# Antibody Fv design against a viral DUF559 domain-containing protein

Target (residues unprefixed): MAAKLSNVGQALQLLGFSYVTEHKFHPVRHWRFDYALPQLGIAIEYEGLYSKKSRHTSIKGFREDCRKYNEAALLGWVVIRVTNDMLKSGEVLDYLKKIQNVE

Starting Fv (heavy chain H:, light chain L:, each numbered sequentially): VH: EVQLVESGGGLVQPGGSLRLSCVASGFTVGRYIMNWVRQAPGKGLEWLSYIMFGSDWAYYADSVKGRFTISRDNAKNSMYLQMNSLRAEDTAVYYCVRTPSLTRLLRPPNGSASWGQGTLVTVSS VL: DIVMTQSPLSLPVTPGEPASISCRSSQSLLQGDNNMLDWYLQKPGQSPQLLIYLASKRASGVPDRFSGSGSGTDFTLKISRVEAEDVGVYYCMQNTLTSTFGQGTRLEIK

A model of the two together, with the target as the first chain:
């Protein structure tokens, strides 16, 4: 039975993952992950809409995201980034199914 | 050599408070998930809480949620358990524990876990 | 919290014989392909020590007579030939999000 996915949490539930939302991960910065699997050290970020026409603010937002993800990686998190298109198409399930095959 | 040393146990009356300390050596406490586990006299093990690597984000067993708070001081390479509203059933030996990490950057040697020797807390009138 | 149920709770064994301990969880412990279950041994007068992690992987320094198996909700720890130093209380522990220990199985030499 194919499930309709409104968010990443539904995909995680469908695949049997225990997860939390809005998980803080950094000792100094106030960064949070949209979804986290704490005992596995895996995070899932839903990439919202960024205006490509937004000038200064969009560029600053992109740079801050890069810093966030770099620091997450250096702390030991595996971060999976999911766009709306990946959610609508069900592509998100393909990535989540591969979590245990990362070598 | 990895070592964990608990301290701060003692006798306290019901409704009282106590703060346990765990001093770590041989590794950096902030890079690992760290746990508190207790064992009542003659009884089994009960997990209480863990604190995440990198941040102060923490999880608690239902039995202690709202009463106990786990914390960490990276400068002192130490972990703490603040215990409030203590009850007789909180009487136990309390252990600090480093469990294996599954992250690829913070994985300790395969299959290692470290336990302290424990500190006794007695809650009695 | 997830409930962990061990059986038997008491296990007298003759030295040299095999032993088997069962652990059952109230919910699946599979997180993708990882079974989030550990086994610990607490020898008399000692702090617990890790034997098995991820249901089947032996911890560092643990003899190969110890093995873990199972998936989902049903798990087994086996000792192929029990030795005198194996006496103690064995615990399974789930660690999917929070953690929960089983009640323990006391292994004794009869």
């Amino acid at each position: 039975m194919a499930a309709k996915l409104s968010n990443v949490g539904q995909a995680l539930q469908l695949l049997g993952f225990s997860y939390v939302t809005e998980h803080k991960f950094h000792p100094v910065r106030h960064w949070r992950f949209d979804y986290a699997l704490p005992q596995l050290g895996i995070a899932i970020e839903y990439e919202g809409l960024y205006s490509k026409k937004s000038r200064h603010t969009s560029i600053k937002g992109f740079r801050e995201d890069c810093r966030k993800y770099n620091e997450a990686a250096l702390l030991g998190w595996v971060v999976i980034r999911v766009t709306n298109d990946m959610l609508k198409s069900g592509e998100v399930l393909d990535y989540l199914k591969k979590i245990q095959n990362v070598e | 050599e990895v070592q964990l040393v608990e301290s701060g146990g003692g006798l306290v009356q019901p409704g009282g408070s106590l703060r346990l300390s765990c001093v770590a050596s041989g590794f950096t406490v902030g890079r690992y998930i760290m746990n508190w586990v207790r064992q009542a006299p003659g009884k089994g093990l009960e997990w209480l809480s863990y604190i995440m690597f990198g941040s102060d984000w923490a999880y608690y067993a239902d039995s202690v949620k709202g009463r106990f708070t786990i914390s960490r001081d990276n400068a002192k390479n130490s972990m703490y358990l603040q215990m409030n509203s203590l009850r007789a059933e909180d009487t136990a030996v309390y252990y600090c524990v480093r469990t294996p990490s599954l992250t690829r950057l913070l994985r300790p040697p395969n299959g290692s876990a470290s336990w302290g020797q424990g500190t006794l807390v007695t809650v009695s009138s | 919290d997830i409930v962990m149920t061990q059986s038997p709770l008491s296990l007298p064994v003759t030295p040299g014989e095999p032993a088997s301990i069962s652990c059952r969880s109230s919910q699946s412990l599979l997180q993708g392909d990882n079974n989030m279950l550990d086994w610990y041994l607490q020898k008399p007068g000692q702090s617990p020590q890790l034997l098995i992690y991820l249901a089947s992987k032996r911890a560092s320094g643990v003899p190969d007579r110890f093995s873990g198996s199972g998936s989902g909700t049903d798990f087994t720890l086996k000792i192929s030939r029990v030795e005198a130093e194996d006496v103690g209380v064995y615990y399974c522990m789930q660690n999917t999000l929070t953690s929960t220990f089983g009640q323990g199985t006391r292994l004794e030499i009869k």

All structures and binding outcomes here are computational predictions, and none has been measured.

## Trial 1: H:Leu105Met

The H:Leu105Met variant was assessed against the starting design, the first incumbent, and the predicted verdict was inconsequential. Methionine packed on the target's Gly76 just as leucine had, suggesting that either hydrophobic side chain could cover this patch of backbone. Leucine stayed in CDR-H3.

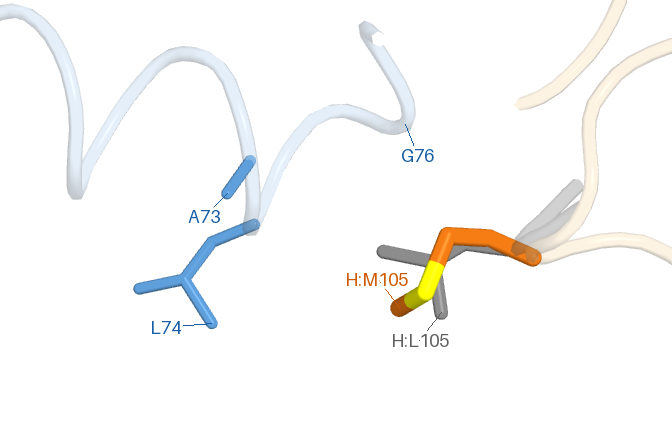
H:Leu105Met near Ala73, Leu74 and Gly76, with the old side chain gray, the new one orange and target residues blue. Only one of the repeated predictions is pictured each time, with dashes for its possible hydrogen bonds; some don't hold up in repeat predictions, and the text doesn't count them.

## Trial 2: L:Asn95Arg

The predicted outcome for L:Asn95Arg, relative to the incumbent, was a gain. Asparagine in CDR-L3 had only grazed Gln39, whereas arginine packed on it and formed a hydrogen bond, probably thanks to its longer reach. H:Ile33 also closed in on Gln39, although L:Asn34 lost its packing on Gln100. The variant became the incumbent.

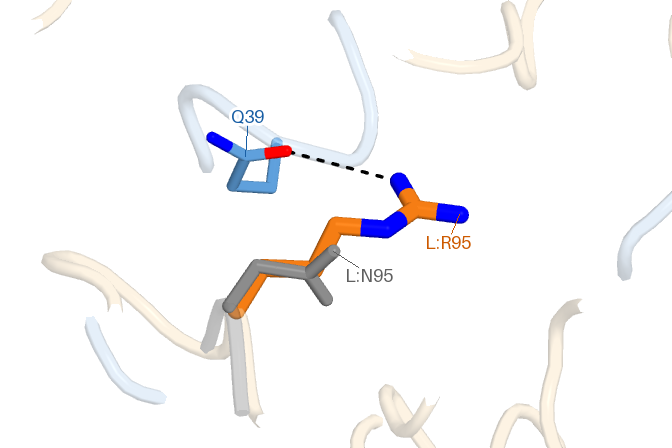
L:Asn95Arg beside target Gln39.

## Trial 3: H:Phe53Tyr

H:Phe53Tyr was modelled as a worse binder than the incumbent. This CDR-H2 phenylalanine had rested against Gly41, Leu75 and Trp77, but tyrosine retained only Trp77. The added hydroxyl likely fitted poorly in this largely nonpolar spot, and phenylalanine was kept.

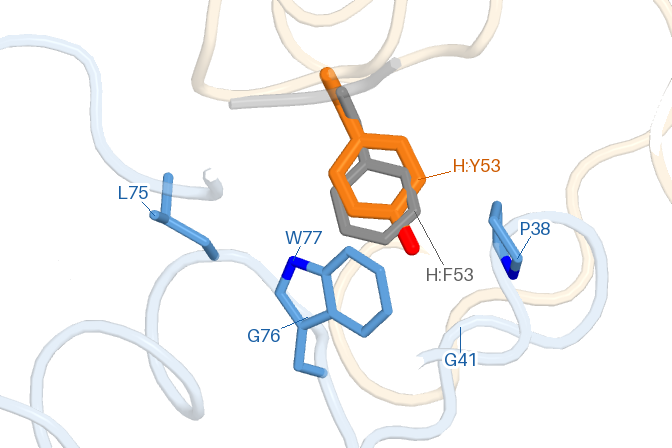
H:Phe53Tyr among Pro38, Gly41, Leu75, Gly76 and Trp77.

## Trial 4: H:Ser55Asn

For H:Ser55Asn, computed binding was essentially unaltered. Asparagine preserved this CDR-H2 serine's hydrogen bond to the Lys24 backbone and its packing on Phe25, while adding His26. One small polar residue could apparently stand in for another, and the incumbent stood.

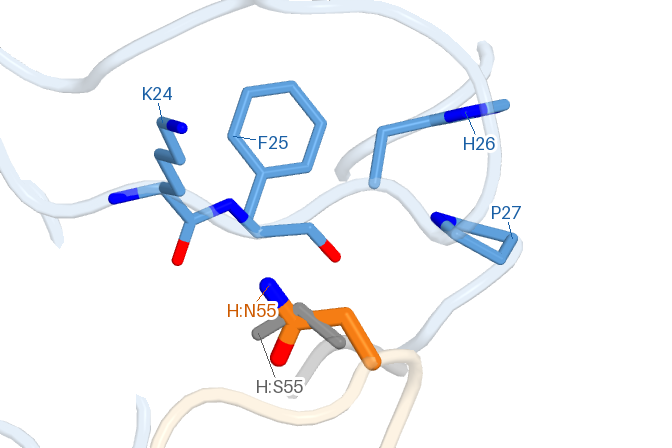
H:Ser55Asn alongside Lys24, Phe25, His26 and Pro27.

## Trial 5: L:Arg95Gln

The takeaway for L:Arg95Gln was that predicted binding deteriorated. Glutamine lost arginine's hydrogen bond and packing with Gln39, and H:Ile33 lost its contact there too. Like the original asparagine, this shorter, neutral amide seemed unable to engage Gln39 closely. Arginine remained.

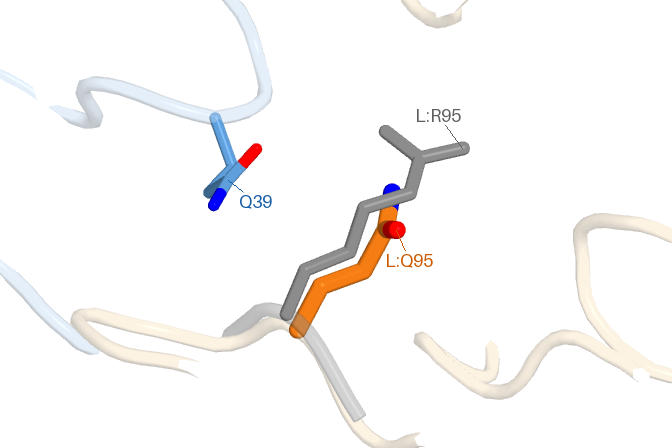
L:Arg95Gln beside target Gln39.

## Trial 6: H:Gly54Leu/H:Leu105Tyr

H:Gly54Leu/H:Leu105Tyr was predicted to weaken binding greatly. Glycine in CDR-H2 had lain loosely beside Phe25, His26, Pro27 and Leu75. Leucine packed on Leu75, and the new tyrosine on Gly76, but H:Ser55 lost its hydrogen bond to the Lys24 backbone. The extra bulk may have displaced CDR-H2, though this trial alone could not apportion the loss. Neither mutation was kept.

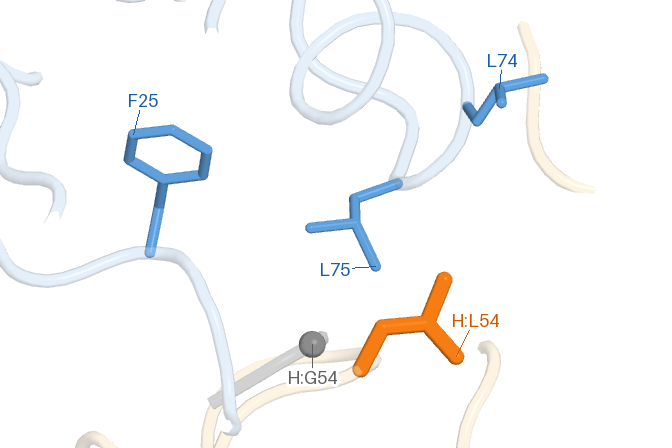
H:Gly54Leu near Phe25, Leu74 and Leu75.

## Trial 7: H:Trp57Phe/L:Lys57Arg

The predicted verdict on H:Trp57Phe/L:Lys57Arg was detrimental. The CDR-H2 tryptophan had spanned Val20, Glu22, His23 and Lys24 and hydrogen-bonded to His23. Phenylalanine, smaller and without a donor, only packed on His23. In CDR-L2, both lysine and arginine merely brushed the target's C-terminal end. That made the tryptophan's removal the likelier cause, although it was not isolated. Both mutations were dropped.

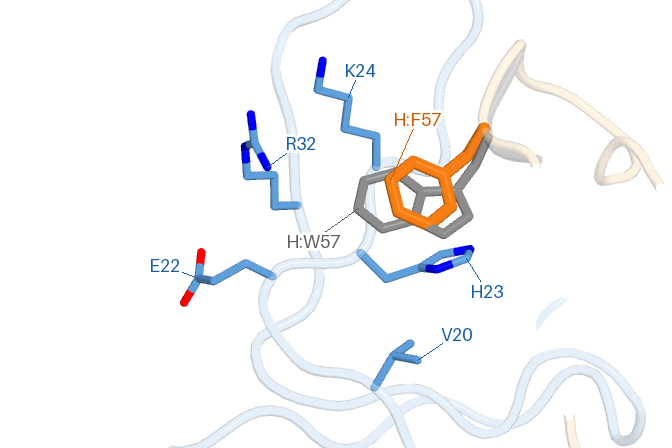
H:Trp57Phe with Val20, Glu22, His23, Lys24 and Arg32.

## Trial 8: H:Leu106Tyr

Compared with the incumbent, H:Leu106Tyr came out as a predicted gain. Leucine at this CDR-H3 position had skimmed Leu75, and tyrosine made similarly faint contact with Leu74 and Leu75. These contacts did not explain the improvement. The mutation was carried forward.

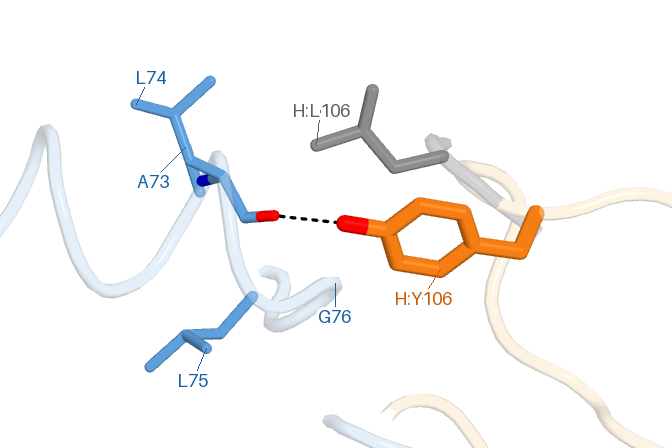
H:Leu106Tyr near Ala73, Leu74, Leu75 and Gly76.

## Trial 9: L:Asp33Glu/L:Thr96Leu

L:Asp33Glu/L:Thr96Leu was modelled as a better binder than the incumbent. In CDR-L1, glutamate kept aspartate's packing on Gln100 and added a hydrogen bond between their backbones, while L:Gly32 formed another with Gly16. In CDR-L3, leucine packed on Ser18, which threonine had hardly reached.

Elsewhere, L:Gln31 gained Leu40, H:Arg107 replaced H:Arg104 on Val102, and H:Ser55 lost its bond to Lys24. Closer seating of the light chain may explain the gain, but neither mutation could be credited alone. Both entered the incumbent.

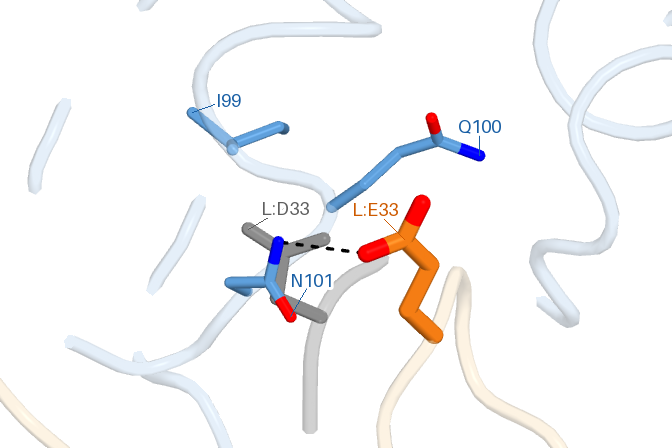
L:Asp33Glu beside Ile99, Gln100 and Asn101.

## Trial 10: H:Ser55Tyr

Computed binding was weaker for H:Ser55Tyr. Tyrosine extended serine's packing on Phe25 and His26 to Lys24 and Pro27. However, H:Tyr50 lost its hydrogen bond to Gln39, H:Arg107 left Val102 and L:Gln31 left Leu40. The ring probably won local contact by shifting the rest of the interface, and serine stayed.

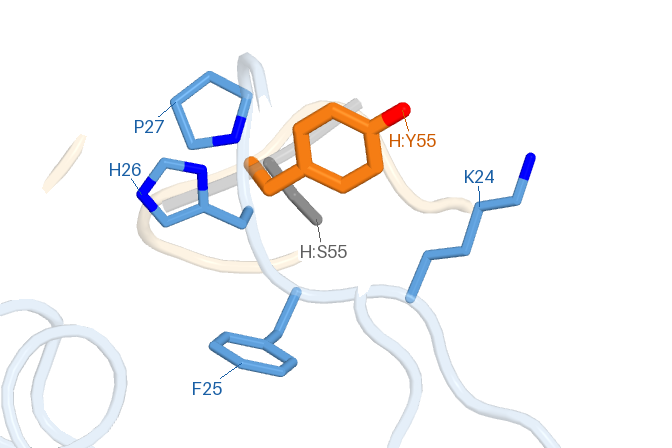
H:Ser55Tyr alongside Lys24, Phe25, His26 and Pro27.

## Trial 11: L:Gly32Val

With L:Gly32Val, predicted binding deteriorated sharply. Valine packed on Phe17, Leu40 and Gln100 but gave up glycine's backbone hydrogen bond with Gly16. Its neighbours also shifted, L:Gln31 losing Phe17 and L:Asn34 its bond to the Gln100 backbone. CDR-L1 likely needed glycine's compactness or flexibility to align these bonds, and the mutation was discarded.

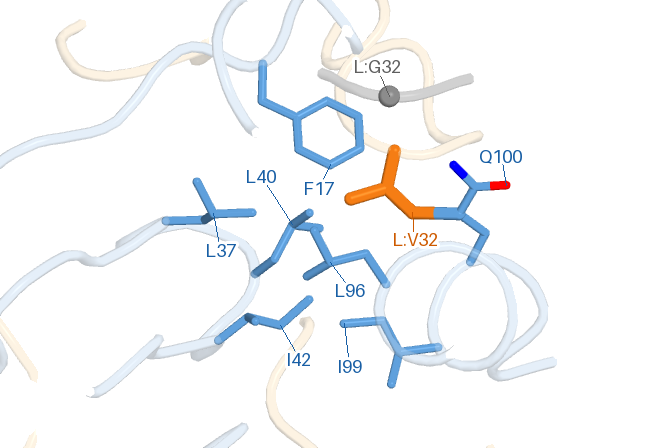
L:Gly32Val among target residues including Phe17, Leu37, Leu40 and Gln100.

## Trial 12: H:Trp57Asn

H:Trp57Asn was expected to weaken binding. Like tryptophan, asparagine hydrogen-bonded to His23 and packed on His23 and Lys24, and it added a bond to the Lys24 backbone. Yet H:Phe53 lost Leu75 and H:Tyr59 lost Pro38. Together with trial 7, this suggested that the broad indole helped seat CDR-H2 in a way smaller side chains could not. Tryptophan was retained.

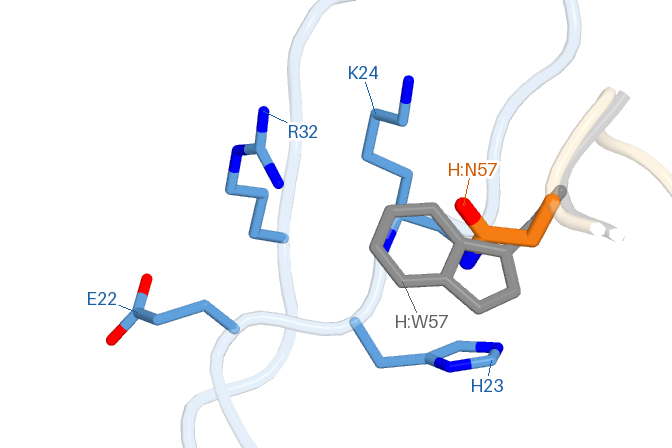
H:Trp57Asn with Glu22, His23, Lys24 and Arg32.

## Trial 13: H:Met52Tyr

The predicted verdict on H:Met52Tyr was strongly detrimental. Tyrosine kept this CDR-H2 methionine's contacts with His23, Pro38 and Trp77 and added a hydrogen bond to the Pro38 backbone. However, H:Tyr50 lost both its bond and its packing with Gln39, and H:Phe53 lost Gly41. A rigid ring probably crowded a site that flexible methionine fitted well. The incumbent stood.

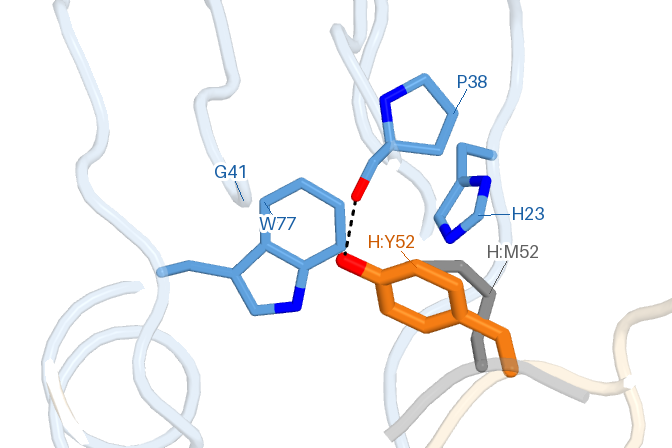
H:Met52Tyr among His23, Pro38, Gly41 and Trp77.

## Trial 14: H:Ser55Leu

Against the incumbent, the predicted outcome for H:Ser55Leu was a large loss. Leucine traded serine's contacts with Phe25 and His26 for Pro27, and the hydrogen bonds from H:Tyr50 to Gln39 and H:Trp57 to His23 disappeared. With asparagine tolerated and tyrosine unfavorable, the position appeared to prefer small polar residues. Serine was kept.

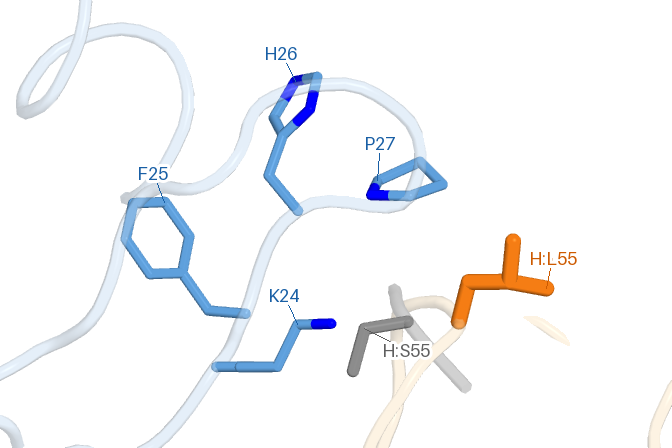
H:Ser55Leu alongside Lys24, Phe25, His26 and Pro27.

## Trial 15: L:Glu33Thr/L:Asn34Asp

L:Glu33Thr/L:Asn34Asp was modelled as a worse binder than the incumbent. Threonine lost glutamate's backbone bond and packing with Gln100. Asparagine had bonded to the backbones of Gln100 and Val102 and packed on Asn101 and Val102, whereas aspartate made only glancing contact. A carboxylate cannot donate to backbone carbonyls as an amide can, which may have contributed, but the mutations were not separated. Neither was adopted.

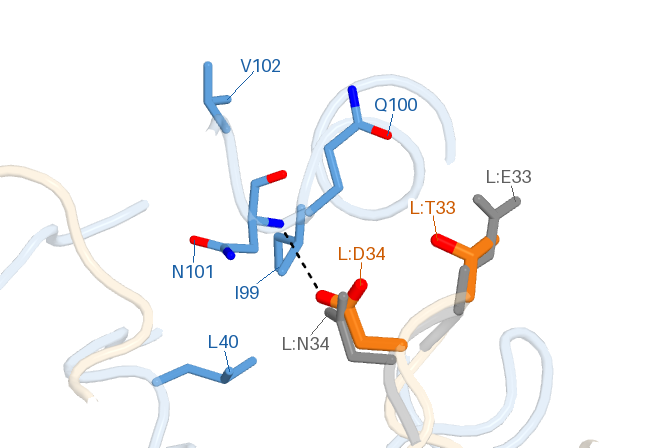
L:Glu33Thr/L:Asn34Asp near Leu40, Ile99, Gln100, Asn101 and Val102.

## Trial 16: H:Gly54Leu

Computed binding was far weaker for H:Gly54Leu alone. Leucine again turned glycine's light touch on Leu75 into packing, but H:Tyr50 came away from Gln39 and H:Ser55 from His26. The loop seemed to have no room for this side chain, which could also account for the loss in trial 6. Glycine stayed.

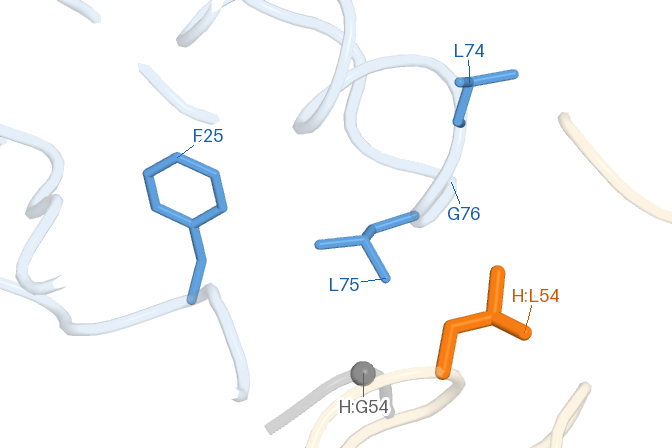
H:Gly54Leu near Phe25, Leu74, Leu75 and Gly76.

## Trial 17: H:Tyr50Arg

The takeaway for H:Tyr50Arg was a steep decline in predicted binding. The CDR-H2 tyrosine had packed on Gln39 and hydrogen-bonded to it, while arginine found no lasting partner on the target. H:Ile33 also lost Gln39, H:Met52 lost His23 and H:Phe53 lost Gly41. The ring likely supported its neighbours as well as positioning the hydroxyl, and tyrosine was retained.

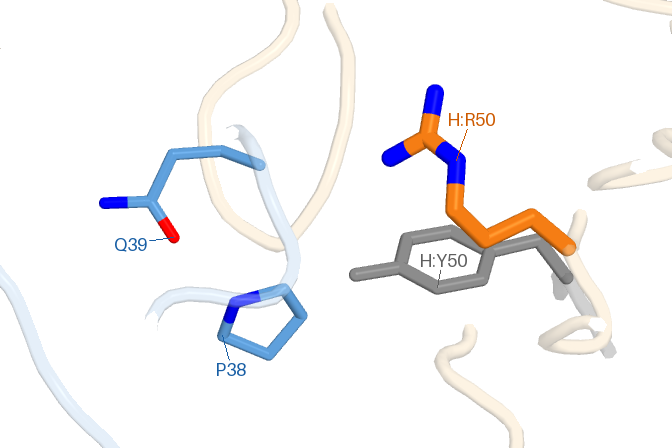
H:Tyr50Arg near Pro38 and Gln39.

## Trial 18: H:Tyr106Trp

H:Tyr106Trp was predicted to leave binding much as it was. Tyrosine had only skimmed Leu74 and Leu75, and tryptophan made no persistent target contact. Any benefit of an aromatic residue here may therefore have been indirect, perhaps through the shape of CDR-H3. The incumbent kept tyrosine.

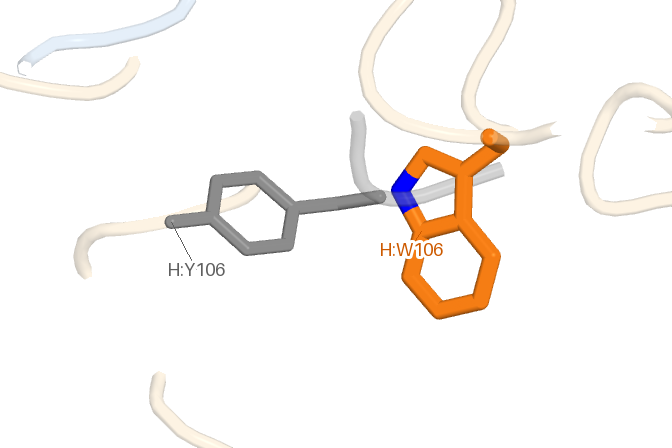
H:Tyr106Trp, with the old binder laid onto the new pose and no target residue close enough to draw.

## Final design

The best design came from trial 9 and carried H:Leu106Tyr/L:Asp33Glu/L:Asn95Arg/L:Thr96Leu. It was predicted to bind far better than the start, with a confidently modelled interface.

Final Fv: VH: EVQLVESGGGLVQPGGSLRLSCVASGFTVGRYIMNWVRQAPGKGLEWLSYIMFGSDWAYYADSVKGRFTISRDNAKNSMYLQMNSLRAEDTAVYYCVRTPSLTRLYRPPNGSASWGQGTLVTVSS VL: DIVMTQSPLSLPVTPGEPASISCRSSQSLLQGENNMLDWYLQKPGQSPQLLIYLASKRASGVPDRFSGSGSGTDFTLKISRVEAEDVGVYYCMQRLLTSTFGQGTRLEIK

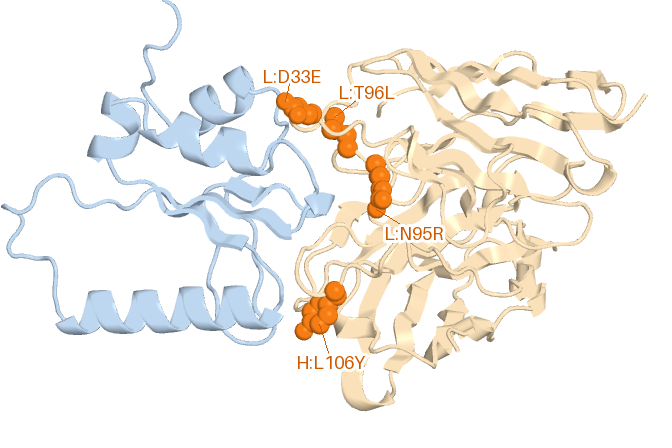
The final complex, with the target pale blue, the binder pale orange and side chains that differ from the start as orange spheres.

## What the target wants

The predictions favored surrounding the target's Gln39 with side chains that both packed and hydrogen-bonded: aromatic H:Tyr50 and long L:Arg95, supported by H:Ile33. The surface formed by His23, Pro38, Leu75 and Trp77 suited flexible H:Met52, nonpolar H:Phe53 and broad H:Trp57. Beside them, H:Gly54 and a small polar residue at H:55 were preferred.

On the light chain, the models favored backbone hydrogen bonds from L:Gly32 to Gly16 and from L:Glu33 and L:Asn34 to the Gln100–Val102 stretch, with L:Leu96 packed on Ser18. CDR-H3 was more permissive, accepting leucine or methionine at H:105 and either tyrosine or tryptophan at H:106.

The predictions argued against shortening L:Arg95 or H:Trp57, putting a charge at H:50, and adding bulk at H:52, H:54, H:55 or L:32. Bulkier residues there often made new local contacts while breaking established hydrogen bonds, especially the one between H:Tyr50 and Gln39.